A binder for the RNA polymerase sigma-70 region 4 domain-containing protein from Ruminococcus faced a chemically mixed site. Aliphatic and aromatic side chains lay among charged ones on a largely helical surface, so the problem was to cover nonpolar groups without burying unpaired charges.

Target sequence, possibly a single domain: MRHQRYIIERDSAKGVLHYGSEEELYKMSPYGLYEYEQEQQEAEYRALLRKAMYMALSDLQEWNPHWYELVTEYYLSEPRPTLEQVGERYGVSRQAVTKSIRKGMTVLRCHANMHLAELLNE

Starting minibinder, 66 residues: MSLKSLERLFEDIEEFKPIYVQYEPKKNGDLSEVHISFKGKTYIVIATKEEFKEILKKLVEEEDDE

Folding the sequences together gives this model.
């Protein structure tokens, strides 16, 4: 059974289907059992997503090492650098860094979705 | 890589949604059903993993033209 827990919302629906805060979900549910089951499914989902993200990072590194380096430097370094600092390290403009990171993040999201779907189907 | 750093990446990845992909693997073969939302339209493609990666690469490059 596939788990399709996240919905990409389009602009036309008044009854927007989005995942509200945990507090809102508790207020909407008369049964704590439903909320407990949702918490357990979320923990399992996050563990698989984490694994899928590691696999997606490996895919990005193989596909485009430059985008991988920029994404990992910006998001995973301690302390976190500014986009300008990253640009200085790589000899490119802040705008070029931002564009490359956006492309890398798109690859990560889509590859993570692929890997996660396969993990959930096992 | 620390778990905290990966969680930061998770939180920001949803901000970059010009391309949304729903990937549905097929059990008996290397073909998958892929639902791609791009520029407000949804496409359904039957593809191998390799074909999916190639399609994604083209879409990512086209994204720059917006």
């Amino acid at each position: 059974m596939r788990h399709q827990r996240y919905i990409i919302e389009r602009d036309s629906a008044k009854g927007v289907l989005h995942y509200g805060s945990e507090e809102e979900l508790y207020k909407m549910s008369p049964y704590g059992l439903y909320e407990y089951e949702q918490e357990q499914q979320e923990a399992e989902y996050r563990a698989l997503l984490r694994k899928a993200m590691y696999m997606a990072l490996s895919d990005l590194q193989e596909w485009n090492p430059h985008w991988y380096e920029l994404v990992t430097e910006y998001y995973l370094s301690e302390p976190r650098p500014t986009l300008e600092q990253v640009g200085e390290r790589y000899g490119v403009s802040r705008q070029a860094v931002t564009k490359s990171i956006r492309k890398g993040m798109t690859v990560l999201r889509c590859h993570a979705n692929m890997h996660l779907a396969e993990l959930l189907n096992e | 890589m620390s778990l905290k750093s990966l969680e930061r990446l998770f939180e920001d990845i949803e901000e970059f949604k010009p391309i949304y992909v729903q990937y549905e693997p097929k059990k008996n073969g290397d073909l998958s059903e892929v639902h791609i939302s791009f520029k407000g339209k949804t496409y359904i493609v039957i593809a191998t993993k390799e074909e999916f990666k190639e399609i994604l690469k083209k879409l990512v490059e086209e994204e720059d033209d917006e």

All structures and effects on binding described here were computed estimates, presumably reasonable but never measured. Each round applied its replacements to the running best, initially the starting binder.

In round 1, Lys57Val in the binder's second helix gave a predicted loss. A flexible cation became a β-branched residue less suited to helices, but neither design could be placed reliably on the target, so no contact explained the result.

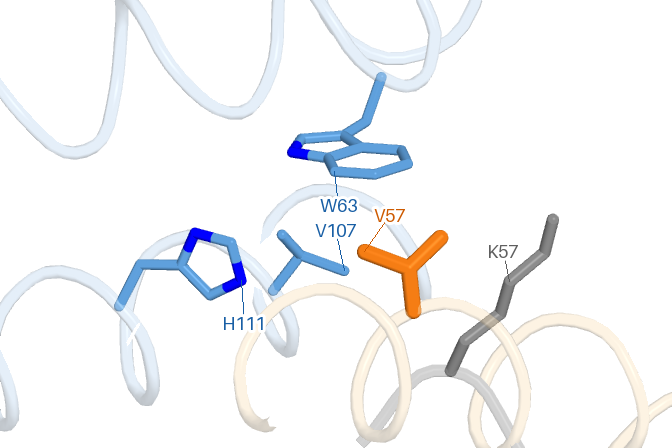
Lys57Val is shown with target Trp63, Val107 and His111, with the old side chain gray, the new one orange and target residues blue. The close-ups each come from a single predicted structure, whose polar contacts are dashed; the discussion ignores those that don't recur across predictions.

Round 2 tested Pro18Ala, in the loop after the binder's first helix, and predicted affinity was about the same. Removing proline frees the backbone, but the binding mode remained uncertain and the replacement was not kept.

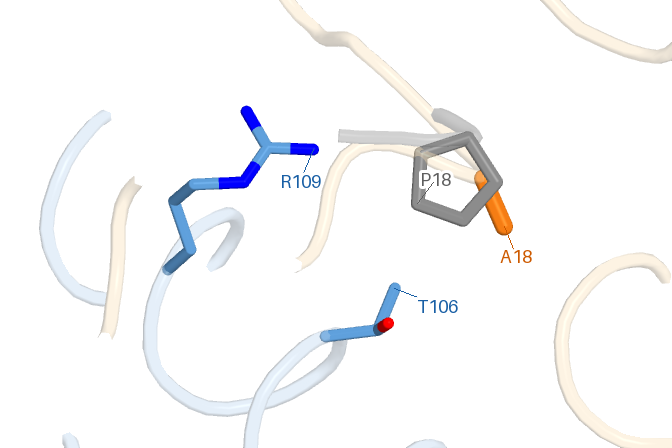
Pro18Ala is shown with target Thr106 and Arg109.

Lys49Tyr + Lys57Gln, in round 3, was expected to hurt. The pair removed two positive charges from the binder's second helix. Their effects could not be separated, and there was still no dependable complex to interpret.

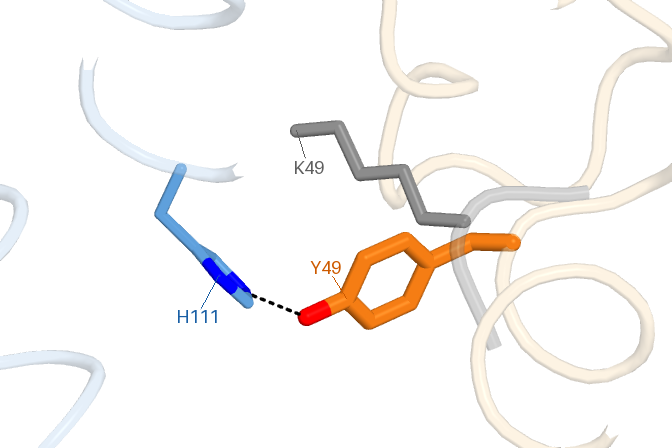
Lys49Tyr is shown in an overlay with target His111.

With Ile19Leu in round 4, predicted affinity was lower. This binder loop residue kept its size and changed only its branching. The unsettled docking offered no explanation, and the starting design remained the running best.

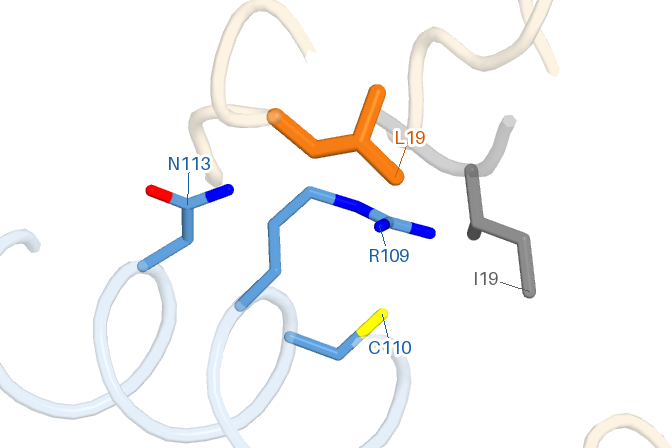
Ile19Leu is shown in an overlay with target Arg109, Cys110 and Asn113.

Round 5 introduced Glu63Ile at the end of the binder's second helix, and the modelled interface improved. The binder now had a defined placement, with Ile63 against target Arg102, Lys103 and Thr106. Although glutamate might seem the natural partner for basic residues, their long hydrocarbon stems and the threonine methyl group can form a nonpolar ledge, which probably suited isoleucine. This design became the running best.

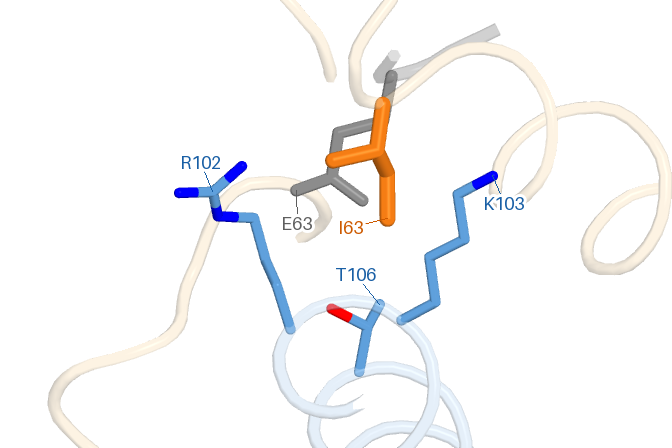
Glu63Ile is shown with target Arg102, Lys103 and Thr106.

Met1Val + Leu6Ala brought a predicted loss in round 6 and was discarded. The binder's N-terminal Met1 had rested on target Tyr54, Leu57 and Leu76, and its first-helix Leu6 on target Met53 and Tyr54. With both shortened, the placement became uncertain again. Poorer coverage of this hydrophobic patch was a plausible cause, though neither replacement was tested alone.

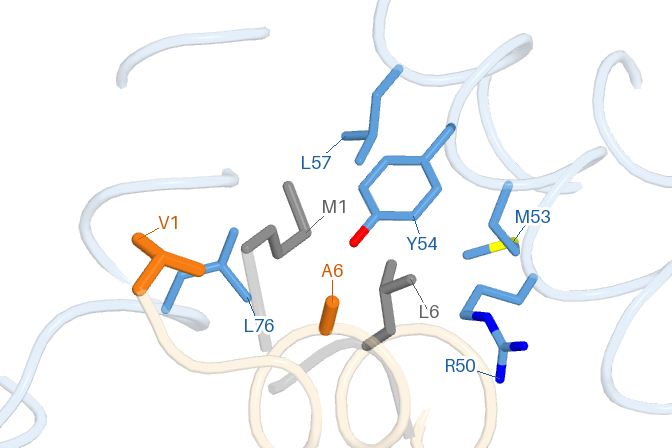
Met1Val + Leu6Ala is shown in an overlay with target Arg50, Met53, Tyr54, Leu57 and Leu76.

In round 7, Leu9Met in the binder's first helix left predicted affinity essentially unchanged. Leucine had contacted target Tyr75, Met105 and Leu108, and methionine kept the first two while exchanging Leu108 for Leu76. One hydrophobic side chain apparently stood in for another of similar size. The running best retained leucine.

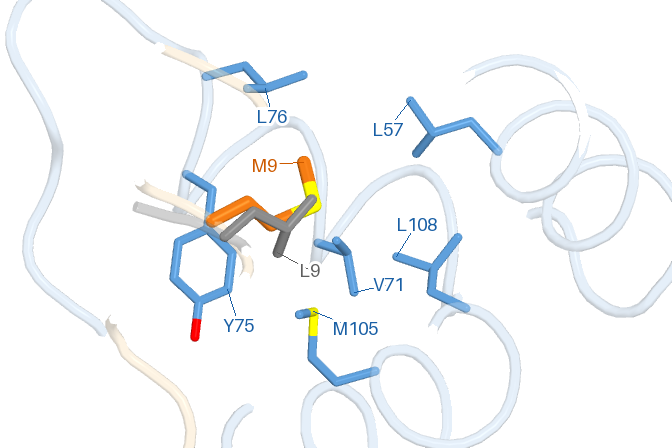
Leu9Met is shown in an overlay with target Leu57, Val71, Tyr75, Leu76, Met105 and Leu108.

Round 8 combined Glu14Gln + Phe16Tyr, which was expected to help and was carried forward. In the binder's first helix, Glu14 had lacked a consistent partner, whereas Gln14 lay against target Arg109 and hydrogen-bonded to target Asn113. In the following loop, Tyr16 preserved phenylalanine's contact with target Arg102 and its backbone hydrogen bond to target Arg109, while adding packing against target Met105 and a hydrogen bond to target Tyr75.

The new amide and hydroxyl can each donate and accept hydrogen bonds, so either may have contributed. The wider interface also shifted: binder Phe10 and Ile13 reached target Leu116 and Met53, respectively, while binder Lys17, Ile19 and Val21 lost their respective contacts with target Arg109, Cys110 and Asn113.

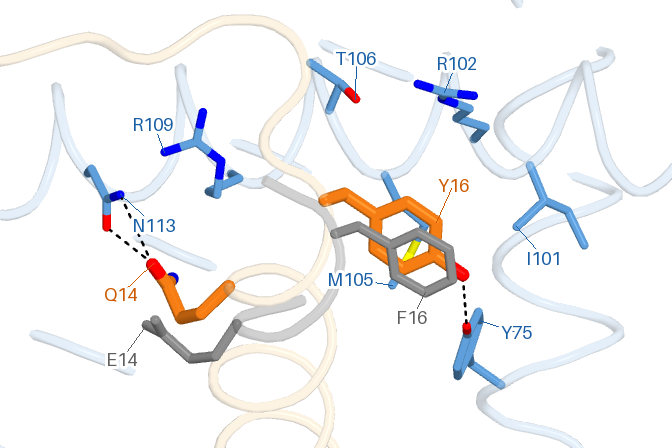
Glu14Gln + Phe16Tyr is shown with target Tyr75, Ile101, Arg102, Met105, Thr106, Arg109 and Asn113.

Leu56Val + Glu61Lys, both in the binder's second helix, produced a large predicted gain in round 9. Leu56 had touched target Trp63 and Cys110, and the smaller valine also reached target Val107 and His111, perhaps because the helix could sit closer. Glu61 had only grazed target Trp67 and Lys103, and Lys61 found no lasting partner.

Elsewhere, binder Ile13 and Gln14 gained backbone hydrogen bonds to target Arg109, and binder Phe52 met target Cys110. The binder gave up the packing of Leu9 on target Met105 and of Gln14 on target Arg109, along with the bond from Tyr16 to target Tyr75. This suggested a better overall seating, which could not be credited to either replacement alone. Both entered the running best.

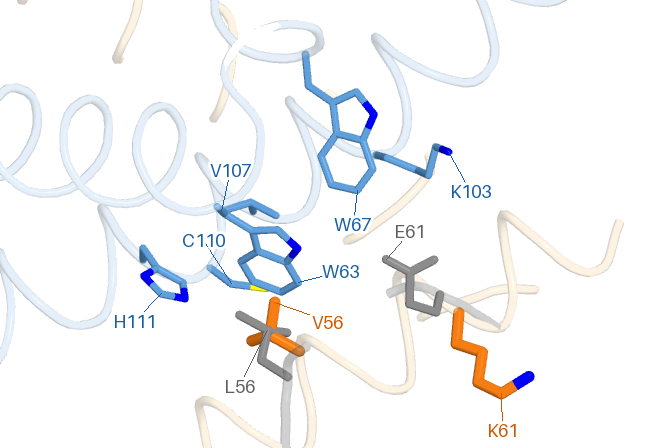
Leu56Val + Glu61Lys is shown with target Trp63, Trp67, Lys103, Val107, Cys110 and His111.

Under Phe10Arg + Val56Ile in round 10, the modelled interface deteriorated sharply. In the binder's first helix, Phe10 had covered target Leu49, Met53 and Leu116, whereas arginine lost Leu116 and brought a charge to a nonpolar patch. In the second helix, Ile56 kept only target Cys110. Binder Glu7 lost its salt bridge to target Arg50, and binder Gln14 its backbone bond to target Arg109, although the binder gained some packing through Leu9, Pro18 and Ile19. Charge burial, extra bulk or both may have been responsible, and the pair was dropped.

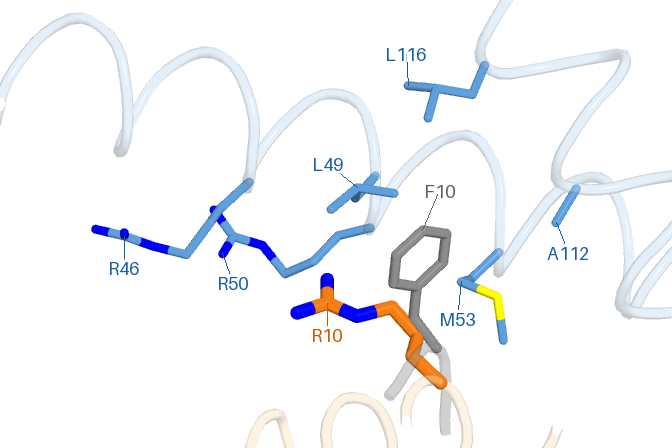
Phe10Arg is shown with target Arg46, Leu49, Arg50, Met53, Ala112 and Leu116.

Round 11 made Lys49Arg in the binder's second helix, and predicted affinity was lower. Both side chains lay against target Met114 and Glu118 and formed a salt bridge with the latter, and binder Glu7 even gained contact with target Arg46. The contacts did not account for the result. Lysine stayed.

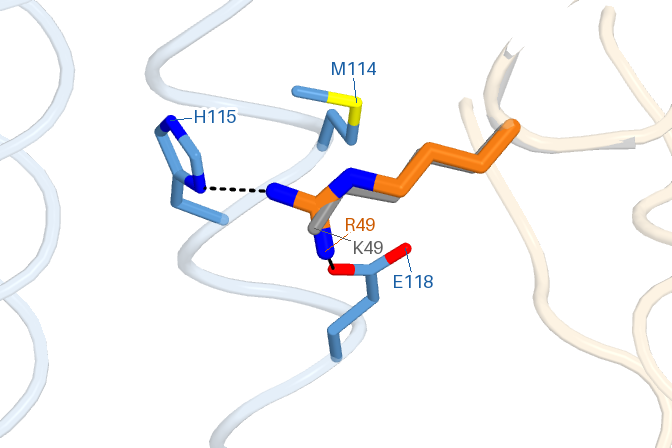
Lys49Arg is shown with target Met114, His115 and Glu118.

Leu6Phe, in round 12, was expected to hurt substantially and was not adopted. From the binder's first helix, leucine had leaned on target Arg50 and Met53, but phenylalanine lay on target Tyr54 and Leu57 instead. Binder Met1 lost its packing with target Leu57, as did binder Glu7 with target Arg50. The larger, rigid ring probably displaced its neighbours, suggesting that hydrophobicity alone was insufficient here.

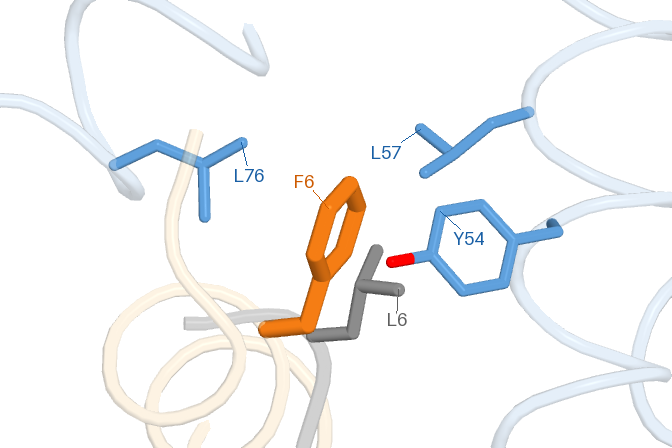
Leu6Phe is shown in an overlay with target Tyr54, Leu57 and Leu76.

Round 13 applied Pro18Ala to the current running best and yielded a predicted gain. Proline had only brushed target Arg102, and alanine made no persistent contact. However, neighbouring binder Ile19 regained target Cys110, while binder Lys49 lost its salt bridge to target Glu118. The benefit was probably indirect, through a loop better able to settle. That freedom may have counted for little in round 2, when the binder had no defined placement. Alanine was carried forward.

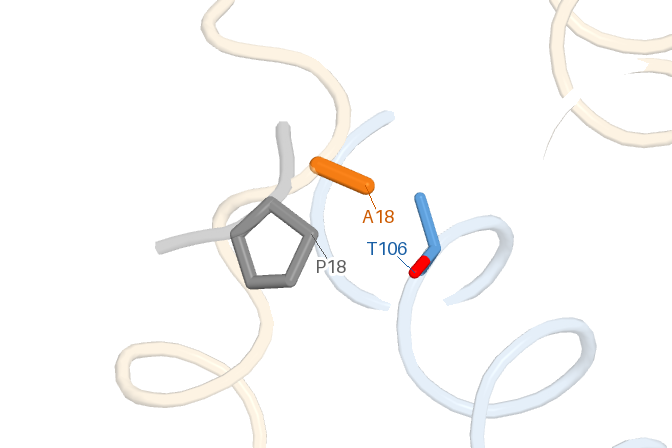
Pro18Ala is shown in an overlay with target Thr106.

In round 14, Lys17Gln made no appreciable difference to predicted affinity. Lysine in this binder loop had no regular target partner, and glutamine merely skimmed target Arg109, consistent with a mostly exposed position. The running best was unchanged.

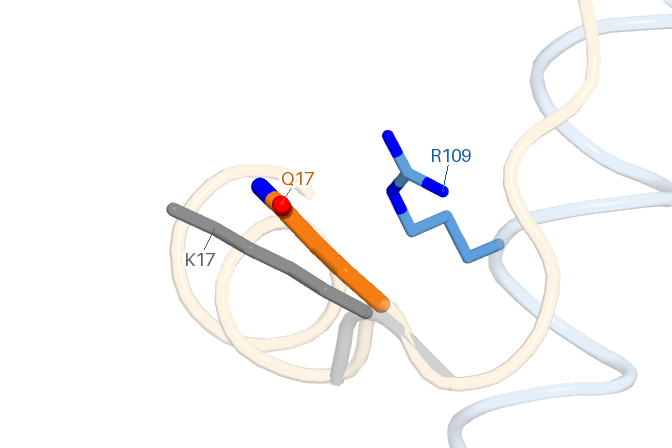
Lys17Gln is shown with target Arg109.

Leu9Asn + Lys17Arg gave a large predicted loss in round 15 and was rejected. Binder Leu9 had nestled among target Met53, Leu57, Tyr75 and Leu76, while Lys17 had been unengaged, and the variant could no longer be docked with confidence. Since methionine at 9 and glutamine at 17 had been tolerated, polar asparagine in a hydrophobic pocket was the likelier cause, although this was not isolated.

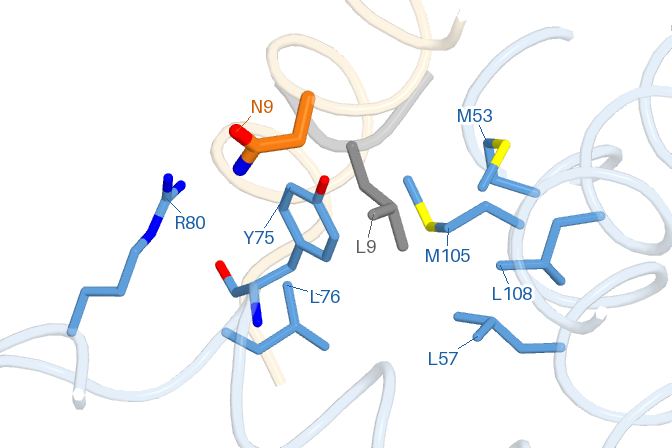
Leu9Asn is shown in an overlay with target Met53, Leu57, Tyr75, Leu76, Arg80, Met105 and Leu108.

With Ile13Gln in round 16, predicted affinity was much lower. Isoleucine in the binder's first helix had spanned target Met53, Met105, Leu108 and Arg109, and glutamine held none of them steadily. Binder Leu3 and Glu7 also let go of target Arg50, while binder Met1 and Arg8 picked up target Tyr54 and Tyr75, respectively. The amide presumably could not be buried cheaply there, and the helix shifted. Isoleucine was retained.

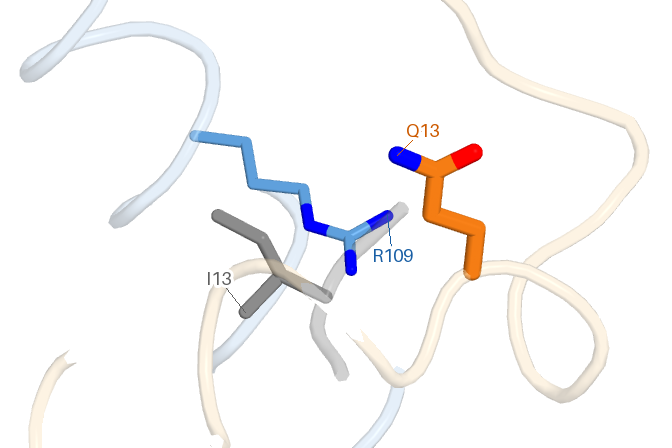
Ile13Gln is shown in an overlay with target Arg109.

The best design overall came from round 13 and carried Glu14Gln + Phe16Tyr + Pro18Ala + Leu56Val + Glu61Lys + Glu63Ile. It had a confidently modelled interface and represented a large predicted gain over the start.

Final sequence: MSLKSLERLFEDIQEYKAIYVQYEPKKNGDLSEVHISFKGKTYIVIATKEEFKEIVKKLVKEIDDE

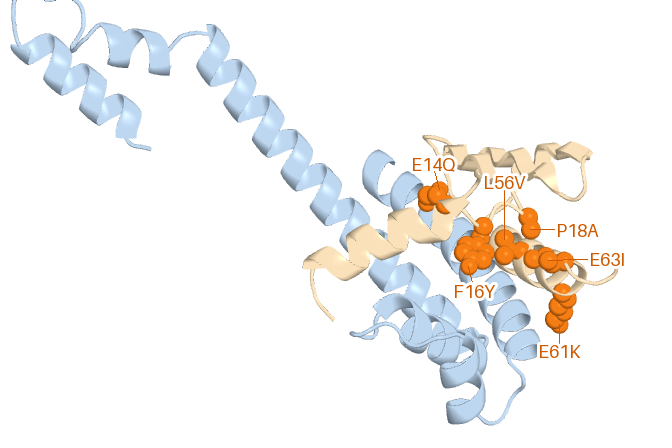
The whole final complex is shown with the target pale blue, the binder pale orange and the side chains that differ from the start as orange spheres.

Taken together, the predictions favored a hydrophobic face on the binder's first helix: leucine rather than phenylalanine at 6, leucine or methionine at 9, phenylalanine at 10 and isoleucine at 13. This face covered the patch around target Met53, Leu57, Met105 and Leu116. Polar groups bordered it, with binder Glu7 paired to target Arg46 and Arg50, binder Arg8 and Asp12 to target Glu78 and Arg80, respectively, and binder Gln14 hydrogen-bonded to target Arg109.

In the binder's loop, they favored an aromatic residue at 16, alanine at 18 once the binder was seated, and isoleucine at 19 against target Thr106 and Cys110. In its second helix, they favored lysine over arginine at 49, compact valine at 56 (introduced only together with Lys61) against target Cys110 and His111, and nonpolar isoleucine at 63 beside target Arg102. The replacements to avoid, by these predictions, were polar or charged residues on the hydrophobic face, added bulk at binder position 6 and possibly 56, and shortening binder positions 1 and 6 together.